# Designing a minibinder against CheW

The target is CheW, a bacterial chemotaxis protein that couples receptors to the kinase CheA. The site spans strands, loops and helices, and mixes nonpolar side chains with polar and charged ones. The binder is a 63-residue minibinder with three helices.

Target sequence: MAAKKPGIRQEIQVVGFYLGEDEYAIYIHKVREIYAMTEIRKVPKAPQFVEGVINLRGNIVPIIDLRKRFDLDLNESRNTAKILIVELGKNQVGMIVDNVSEVMRFYTDEVEKAPPMFSSNISSQYVQGVAKLNDKLIILLDIEKLLSFEEQSVLKNIRS

Starting binder: MSEETRENILNAHRTLLILMVNYGGFTREELEEFIEAFIELMKEFGFDEEELAEEMRREFLER

Modelled complex:
């Protein structure tokens, strides 16, 4: 039995948030800002999970609702909701979440692959892993996979 | 408008189109309707330049 894991334990810092009673997280370096709920201008013809856009200090930011993106059947009031503004390359996207909890710290060895049954409500392709903290499971989302895909594929589909 | 603002609006538009295509189920006509709706919304935000509107149409409809 090894007394310690070999090599360097790397710390992961994440921003926690809720969708219903389940806690999720994303890497803190992906989060630009936590913004209060504000009026979101609807974009007609957009999918239901696209709530619209906001004008954030001169920047147009698309806003999605993660409950709807994950097809979660949650009916609770959202008076504690926030918008997480994330950066993905040159793009900014806001994600509506039910509540923002706290910045949390894990070591990389505390993050396990999600079991198939645990991720039944959320596709495992969008889950980087699961961390256990004080007998609570926290789902680490891969927002790059959630919000992006091959641009060449998009251009080909639009043209055809 | 500034070139930075123009790029931001085009990136937001592209991001939404990518999300729509990745989600699936949209016809070409529905994507074109979305493009026009987004242009009109940008005008409401004060971004009412015909060159911007034409660029949004051209970038995704002609490529």
């Amino acid at each position: 039995m090894a007394a310690k894991k070999p090599g360097i334990r790397q710390e992961i810092q994440v921003v926690g948030f809720y969708l219903g009673e389940d806690e999720y997280a994303i890497y803190i370096h992906k989060v630009r800002e936590i913004y209060a709920m504000t009026e979101i201008r609807k974009v007609p013809k957009a999918p239901q999970f696209v709530e619209g856009v906001i004008n954030l200090r001169g920047n147009i930011v698309p806003i999605i609702d993660l409950r709807k993106r994950f097809d979660l059947d949650l009916n609770e009031s959202r008076n504690t909701a926030k918008i997480l503004i994330v950066e993905l390359g040159k793009n900014q996207v806001g994600m509506i979440v039910d509540n923002v909890s706290e910045v949390m710290r894990f070591y990389t060895d505390e993050v396990e692959k999600a079991p198939p049954m645990f991720s039944s409500n959320i596709s495992s392709q969008y889950v980087q892993g699961v961390a256990k903290l004080n007998d609570k499971l926290i789902i680490l989302l891969d927002i790059e996979k959630l919000l992006s895909f091959e641009e060449q594929s998009v251009l080909k589909n639009i043209r055809s | 408008m500034s070139e930075e603002t123009r790029e931001n609006i085009l990136n937001a538009h592209r991001t939404l189109l990518i999300l729509m295509v990745n989600y699936g189920g949209f016809t070409r006509e529905e994507l074109e309707e979305f493009i026009e709706a987004f242009i009109e919304l940008m005008k409401e935000f004060g971004f009412d330049e015909e060159e911007l509107a034409e660029e949004m149409r051209r970038e995704f409809l002609e490529r």

All structures and binding effects here are model predictions, and none is an experimental finding. Each variant is made from, and compared with, the best design so far, called the parent. Residues belong to the binder unless marked as the target's.

## Variant 1

Problem: What does N8->S + N22->Q + F26->I do, in helix 1 and the loop after it?

Solution: Computed binding is about unchanged, so the parent stays. S8 keeps asparagine's contact with target N59 and its hydrogen bond to the target I60 backbone. Q22 reaches the backbone of target S148, while I26 loses the ring's contact with target P47. Gain and loss may cancel.

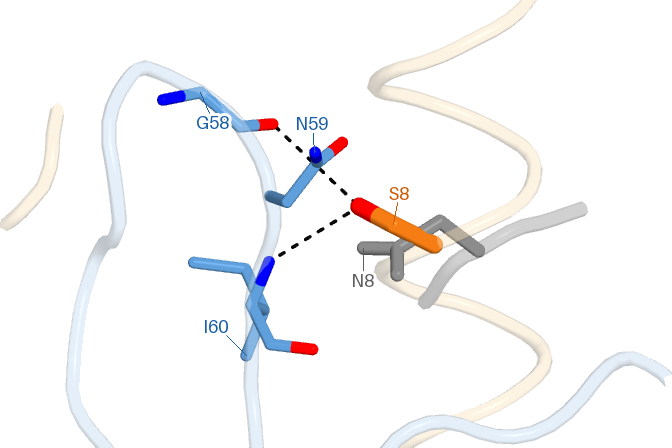
N8->S beside target G58, N59 and I60, with the old side chain gray, the new one orange and target residues blue. Throughout, dashed lines are the polar contacts of just the one model drawn; the text goes by what most predictions agree on, which may be fewer bonds.

## Variant 2

Problem: How does A12->F + F60->M, in helices 1 and 3, fare?

Solution: It scores far below the parent in the model, with no reliable placement. A12 lies against target I60 and P62, where a ring may not fit. F60, which meets target I158, changes too, so the cause is uncertain.

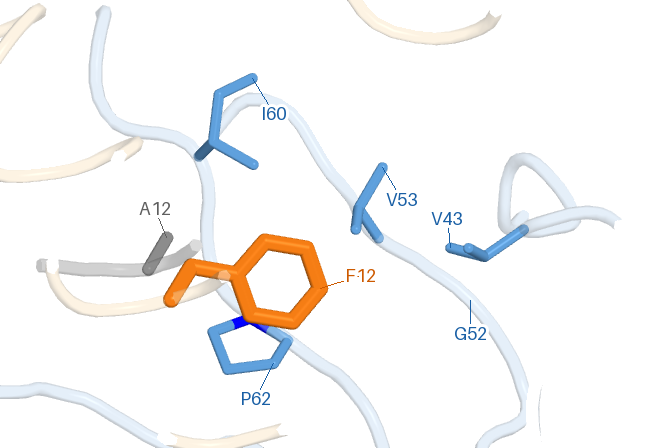
A12->F near target V53, I60 and P62.

## Variant 3

Problem: What follows from L16->E + R28->D, in helices 1 and 2?

Solution: Computed binding drops sharply, and the model cannot settle on a complex. In the parent, L16 rests on target P62 and R28 only grazes target I158. Putting a charge against nonpolar proline is the likelier cost.

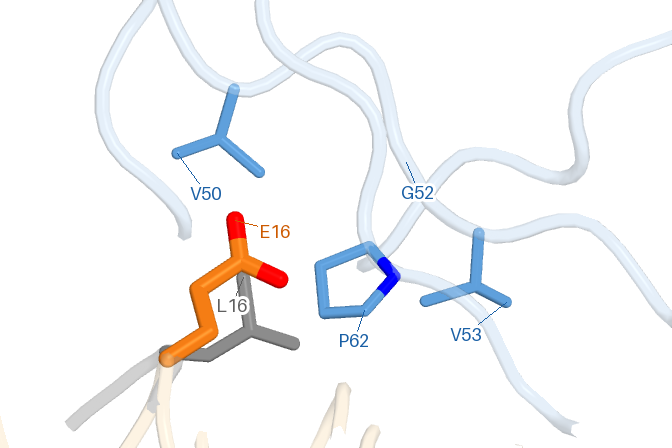
L16->E, laid onto the parent's pose, near target V50, V53 and P62.

## Variant 4

Problem: What happens with N8->S + V21->I + N22->Q, all in helix 1?

Solution: This variant comes out ahead in the prediction and becomes the parent. S8 preserves the old contacts, and position 21 shifts from target I158 to target V154. Unlike the shorter asparagine, Q22 hydrogen bonds to the target K145 backbone and touches target F149. Variant 1 shares two of these swaps, so adding I21 or keeping F26 may make the difference.

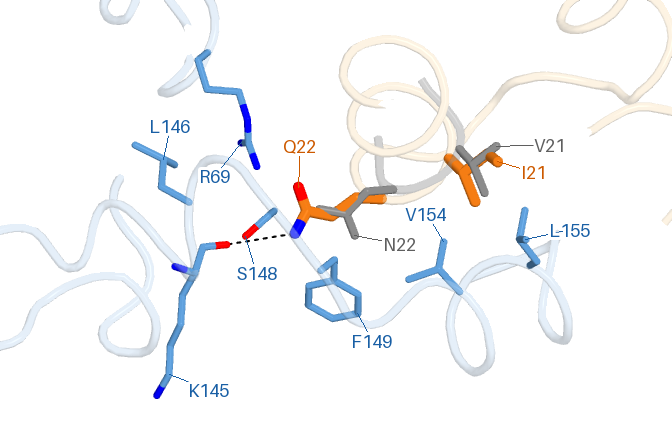
N22->Q and V21->I near target K145, F149 and V154.

## Variant 5

Problem: Does M20->R + F34->D, in helices 1 and 2, help or hurt?

Solution: It is expected to hurt badly. R20 still meets target P47, but D34 merely brushes target P44, whereas phenylalanine covers target V43, K45 and A46. A short, charged side chain probably cannot replace that broad nonpolar face.

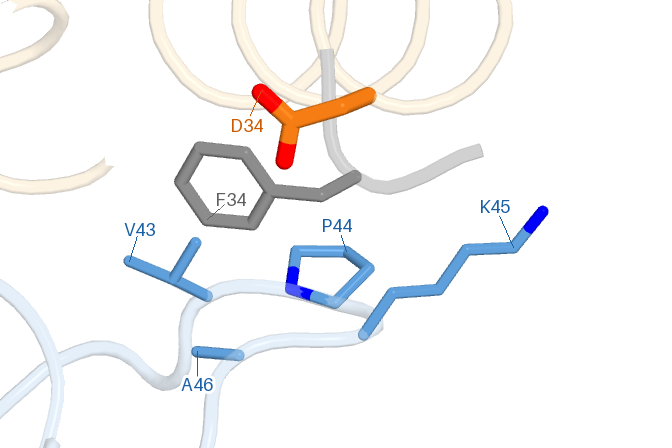
F34->D beside target V43, P44, K45 and A46.

## Variant 6

Problem: Where does N11->R + L16->M + Q22->V leave helix 1?

Solution: The variant falls far behind in the prediction. R11 keeps target N91 but brings positive charge close to target K90. M16 holds target P62 while trading target V50 for V43 and V53. V22 touches target V154 but cannot make glutamine's hydrogen bond. Repulsion and the lost bond may both contribute.

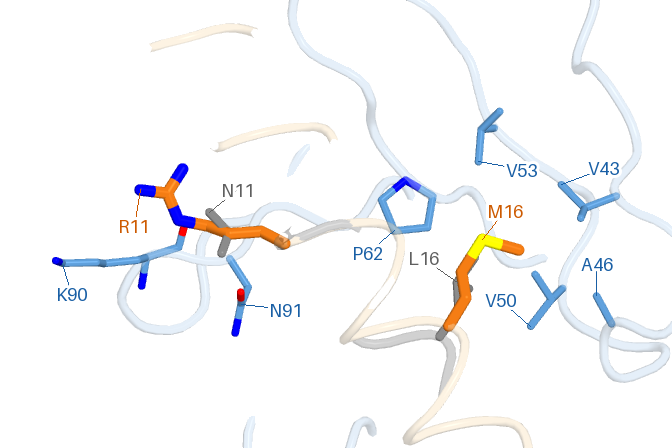
L16->M and N11->R near target V50, P62, K90 and N91.

## Variant 7

Problem: What does T15->Q in helix 1 do alongside F38->S + F45->A in helix 2?

Solution: Computed binding goes down steeply. Q15 improves on threonine's faint contacts, meeting target P62 and V93 and hydrogen bonding to the target L147 backbone. However, S38 almost leaves target V43, and A45 loses target V53. Removing the rings probably costs more, perhaps weakening the binder's own core too.

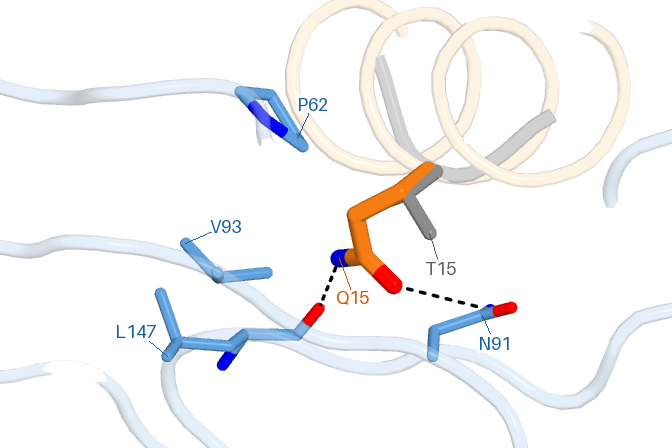
T15->Q near target P62, N91, V93 and L147.

## Variant 8

Problem: How does T5->K + N11->Y, early in helix 1, compare?

Solution: It is expected to be a weaker binder. K5 still touches target G58 but lacks threonine's hydrogen bond to that backbone. Y11 keeps target N91 and adds target V93, which apparently does not compensate.

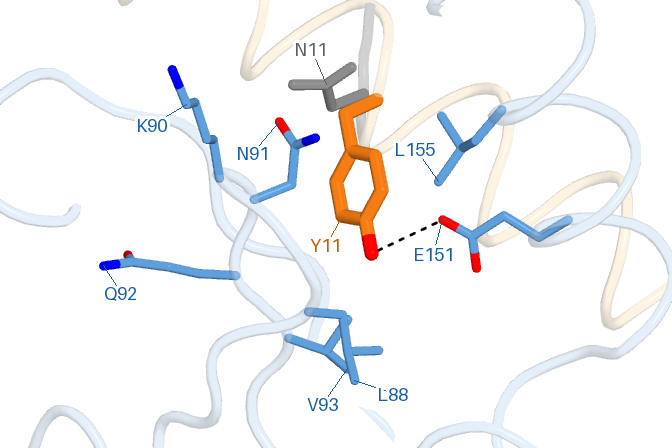
N11->Y near target K90, N91 and V93.

## Variant 9

Problem: What is the effect of E4->T + A12->M + Y23->Q in helix 1?

Solution: Predicted binding falls heavily, and no dependable pose emerges. In the parent, E4 hydrogen bonds to target N59, A12 meets target P62, and Y23 meets target F49. Crowding at 12 is again plausible, as is losing the aromatic pairing.

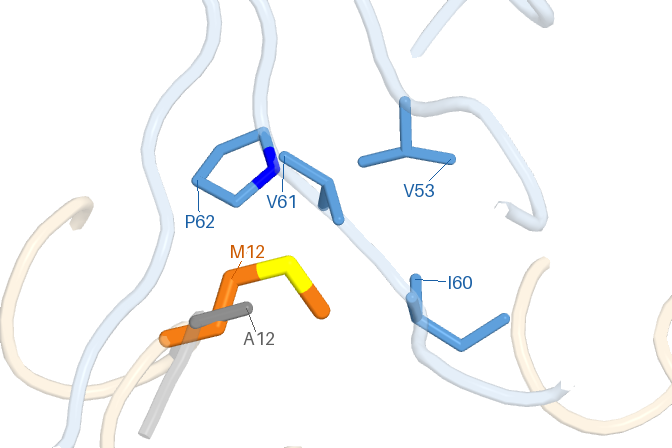
A12->M near target I60, V61 and P62.

## Variant 10

Problem: How does L16->Q + A37->S, in helices 1 and 2, turn out?

Solution: The model scores it far below the parent. Q16 keeps target V50 and P62 and adds a hydrogen bond to the target G52 backbone, while S37 stays on target P44. Nearby, L19 loses target L147, and E33 and F34 lose target K45. Polar groups may pay more for shedding water here than they recover.

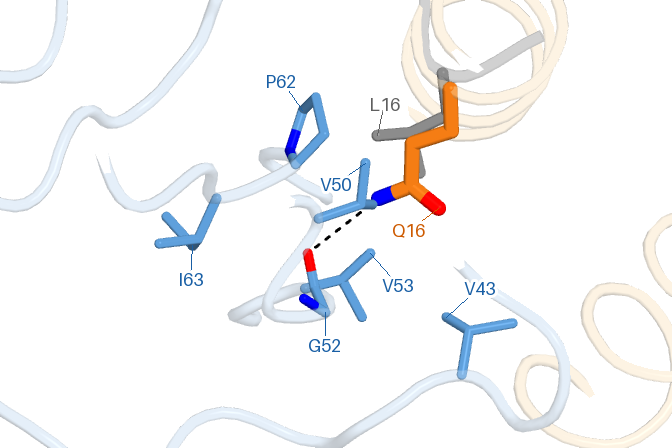
L16->Q near target V50, G52 and P62.

## Variant 11

Problem: What comes of L16->P + L19->N in mid helix 1?

Solution: A much weaker binder is predicted, with its position unresolved. The parent's L16 covers target V50 and P62, and L19 covers target F49 and L147. Proline tends to break helices, and asparagine is a poor partner for such oily residues.

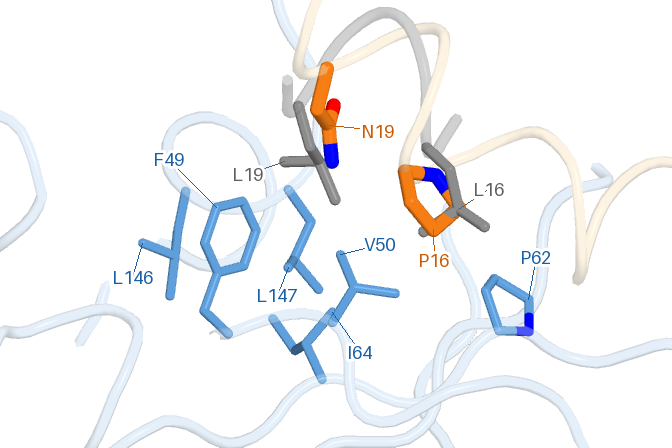
L16->P and L19->N, laid onto the parent's pose, near target F49, V50, P62 and L147.

## Variant 12

Problem: What about F47->Y + R63->N, in the loop after helix 2 and at the binder's end?

Solution: The prediction is roughly level, and the parent stays. Y47 rests on target I60 as phenylalanine does. N63 loosens arginine's contact with target L155, which suggests that this terminal contact matters little.

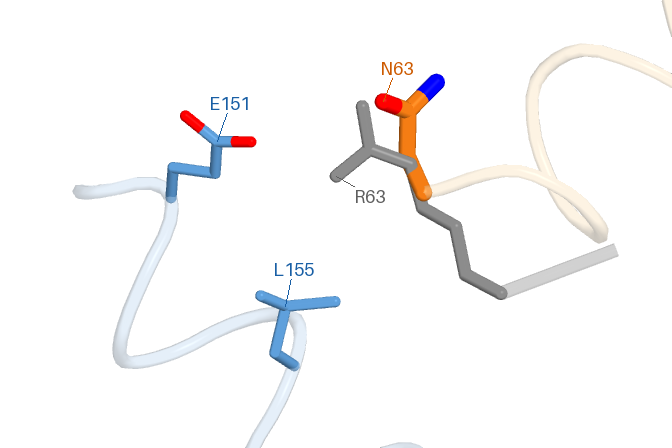
R63->N near target E151 and L155, with the old binder laid onto the new pose.

## Variant 13

Problem: What does L16->Y + F47->L do, in helix 1 and the loop after helix 2?

Solution: Computed binding goes far down. L47 keeps target I60. Y16 adds target V43, V53 and a backbone hydrogen bond at target G52, but F34 loses target K45 and A46. The large ring may displace its neighbor, so extra contacts need not mean a better fit.

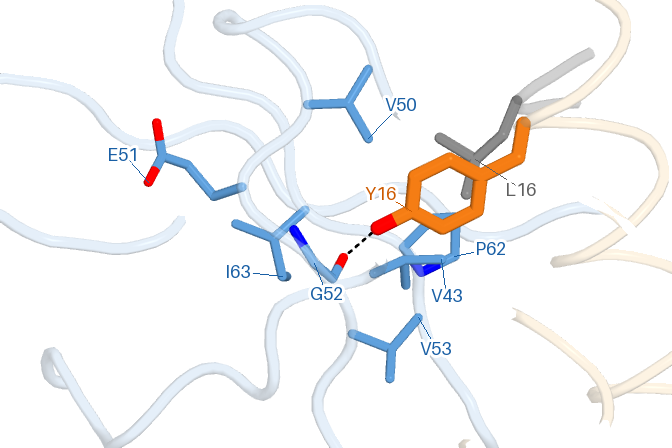
L16->Y near target V43, V50, G52 and P62.

## Variant 14

Problem: How does L16->G + I18->W + F26->M, in helix 1 and its following loop, fare?

Solution: It comes out far behind in the prediction. The binder shifts, and G16 makes no lasting contact. W18 leaves target E151 for target P62, I64, V93 and F149, while M26 leaves target P47 for backbone bonds to target N157 and R159. Removing leucine and adding bulk nearby plausibly reseats the helix.

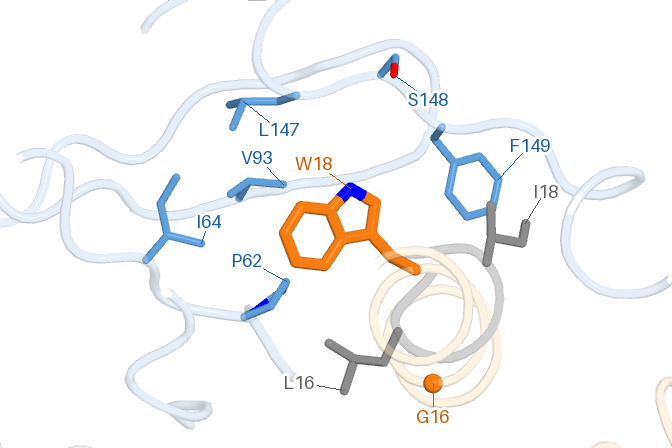
I18->W and L16->G near target P62, I64 and F149, with the old binder laid onto the new pose.

## Variant 15

Problem: What results from I18->M + F47->Y, in helix 1 and the loop after helix 2?

Solution: Computed binding goes up, making this the new parent. Flexible M18 keeps target E151 and also reaches target S148 and L155. Y47 keeps target I60 and adds a hydrogen bond to target N55, while Q22 gains one to target S148. F47->Y also appears in the level variant 12, which points toward M18 or the combination without isolating either.

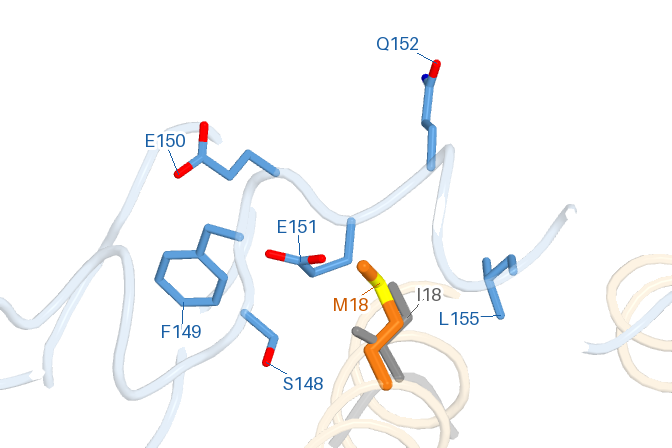
I18->M near target S148, E151 and L155.

## Variant 16

Problem: Where does L10->Y + L19->F + F26->I, in helix 1 and its following loop, rank?

Solution: Its predicted score is far below the parent's. Position 10 makes no lasting contact either way, and I26 again loses target P47. F19 spreads beyond target F49 and L147 to target V50, I64 and F149, while L16 loses target V50. The ring may crowd a space that leucine already fills.

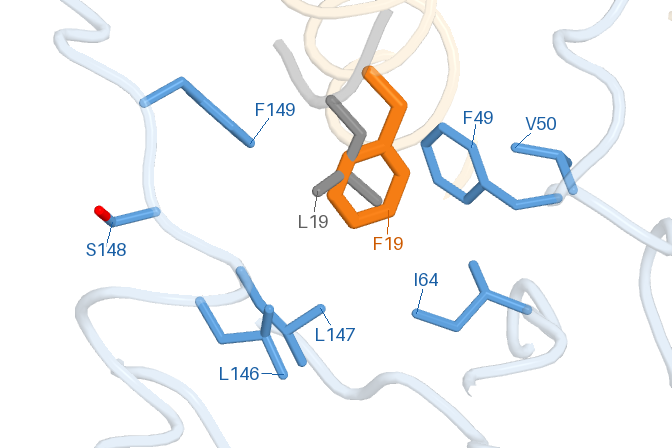
L19->F near target F49, V50, I64 and L147.

## Variant 17

Problem: What happens with M18->I + L19->F in helix 1 and E59->R in helix 3?

Solution: The combination is expected to hurt. I18 gives up target S148 and L155 and gains target V154. F19 adds target I64, but Q22 loses its hydrogen bonds to target R69 and K145. Position 59 stays clear of the interface, so the helix 1 swaps are the likelier causes.

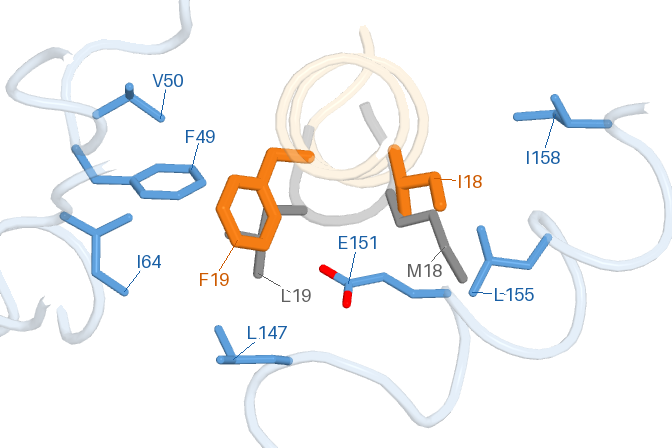
L19->F and M18->I near target F49, I64, L147 and E151.

## Variant 18

Problem: How does L19->K + Q22->M + Y23->L, late in helix 1, compare?

Solution: Predicted binding drops a long way, leaving no trustworthy pose. Lysine brings charge where leucine meets target F49 and L147. Methionine cannot reproduce Q22's hydrogen bonds to target R69, K145 and S148, and L23 removes a ring from beside target F49. Any of these could contribute.

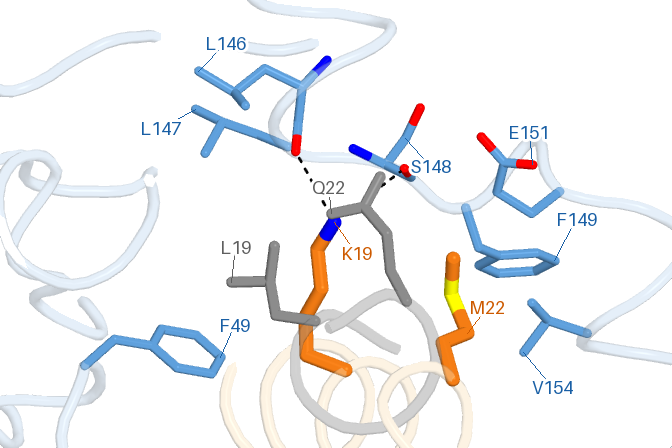
L19->K and Q22->M near target F49, L147 and S148.

## Variant 19

Problem: What does A12->V + E33->D + L61->I do, in helix 1, helix 2 and the tail?

Solution: The model puts it far behind the parent. V12 adds target V61 to alanine's partners, target I60 and P62. The shorter D33 nearly loses target K45, and position 61 has no lasting contact either way. The contacts do not clearly explain so large a drop, though branched valine may fit this helical position poorly.

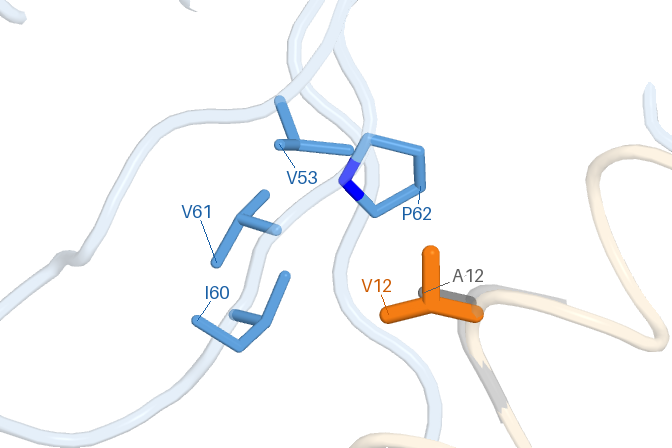
A12->V near target I60, V61 and P62.

## The resulting design

Variant 15 is the best overall, carrying N8->S + I18->M + V21->I + N22->Q + F47->Y. It is expected to be a stronger binder than the start, and its interface is modelled with confidence.

Final sequence: MSEETRESILNAHRTLLMLMIQYGGFTREELEEFIEAFIELMKEFGYDEEELAEEMRREFLER

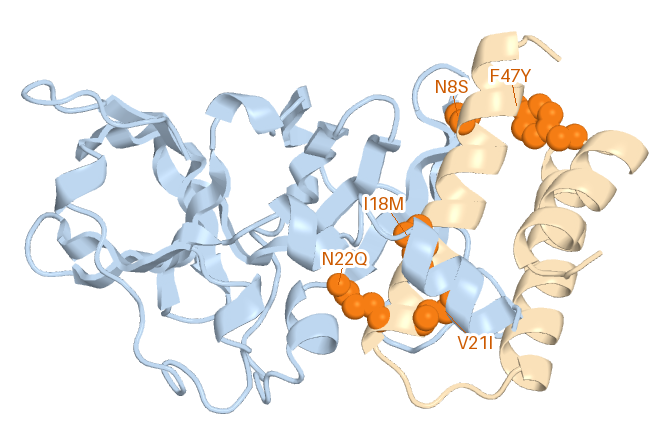
The whole final complex, with the target pale blue, the binder pale orange and side chains that differ from the start as orange spheres.

## What this target wants

The predictions favor a closely fitted nonpolar center on helix 1: small A12 against target I60 and P62, L16 against target V50 and P62, and L19 against target F49 and L147. Every variant changing one of these falls behind, although each carries other swaps too.

Around that center, they favor aromatic rings: Y23 on target F49, F34 along target V43, K45 and A46, F45 on target R41, V53 and I60, and Y47 on target I60. M18 and I21 supply nonpolar contact with the target helix bearing V154 and L155.

At the edges, the favored design uses hydrogen-bonding side chains: T5 and S8 to the backbone of target G58 and I60, and Q22 to target R69, K145 and S148. E7 and E44 form salt bridges with target K90 and R41.

The predictions argue against enlarging position 12, putting rings or polar groups at 16 or 19, stripping rings from helix 2, and placing positive charge beside target K90. Added contacts alone are a poor guide, since several variants gain them and still lose computed binding.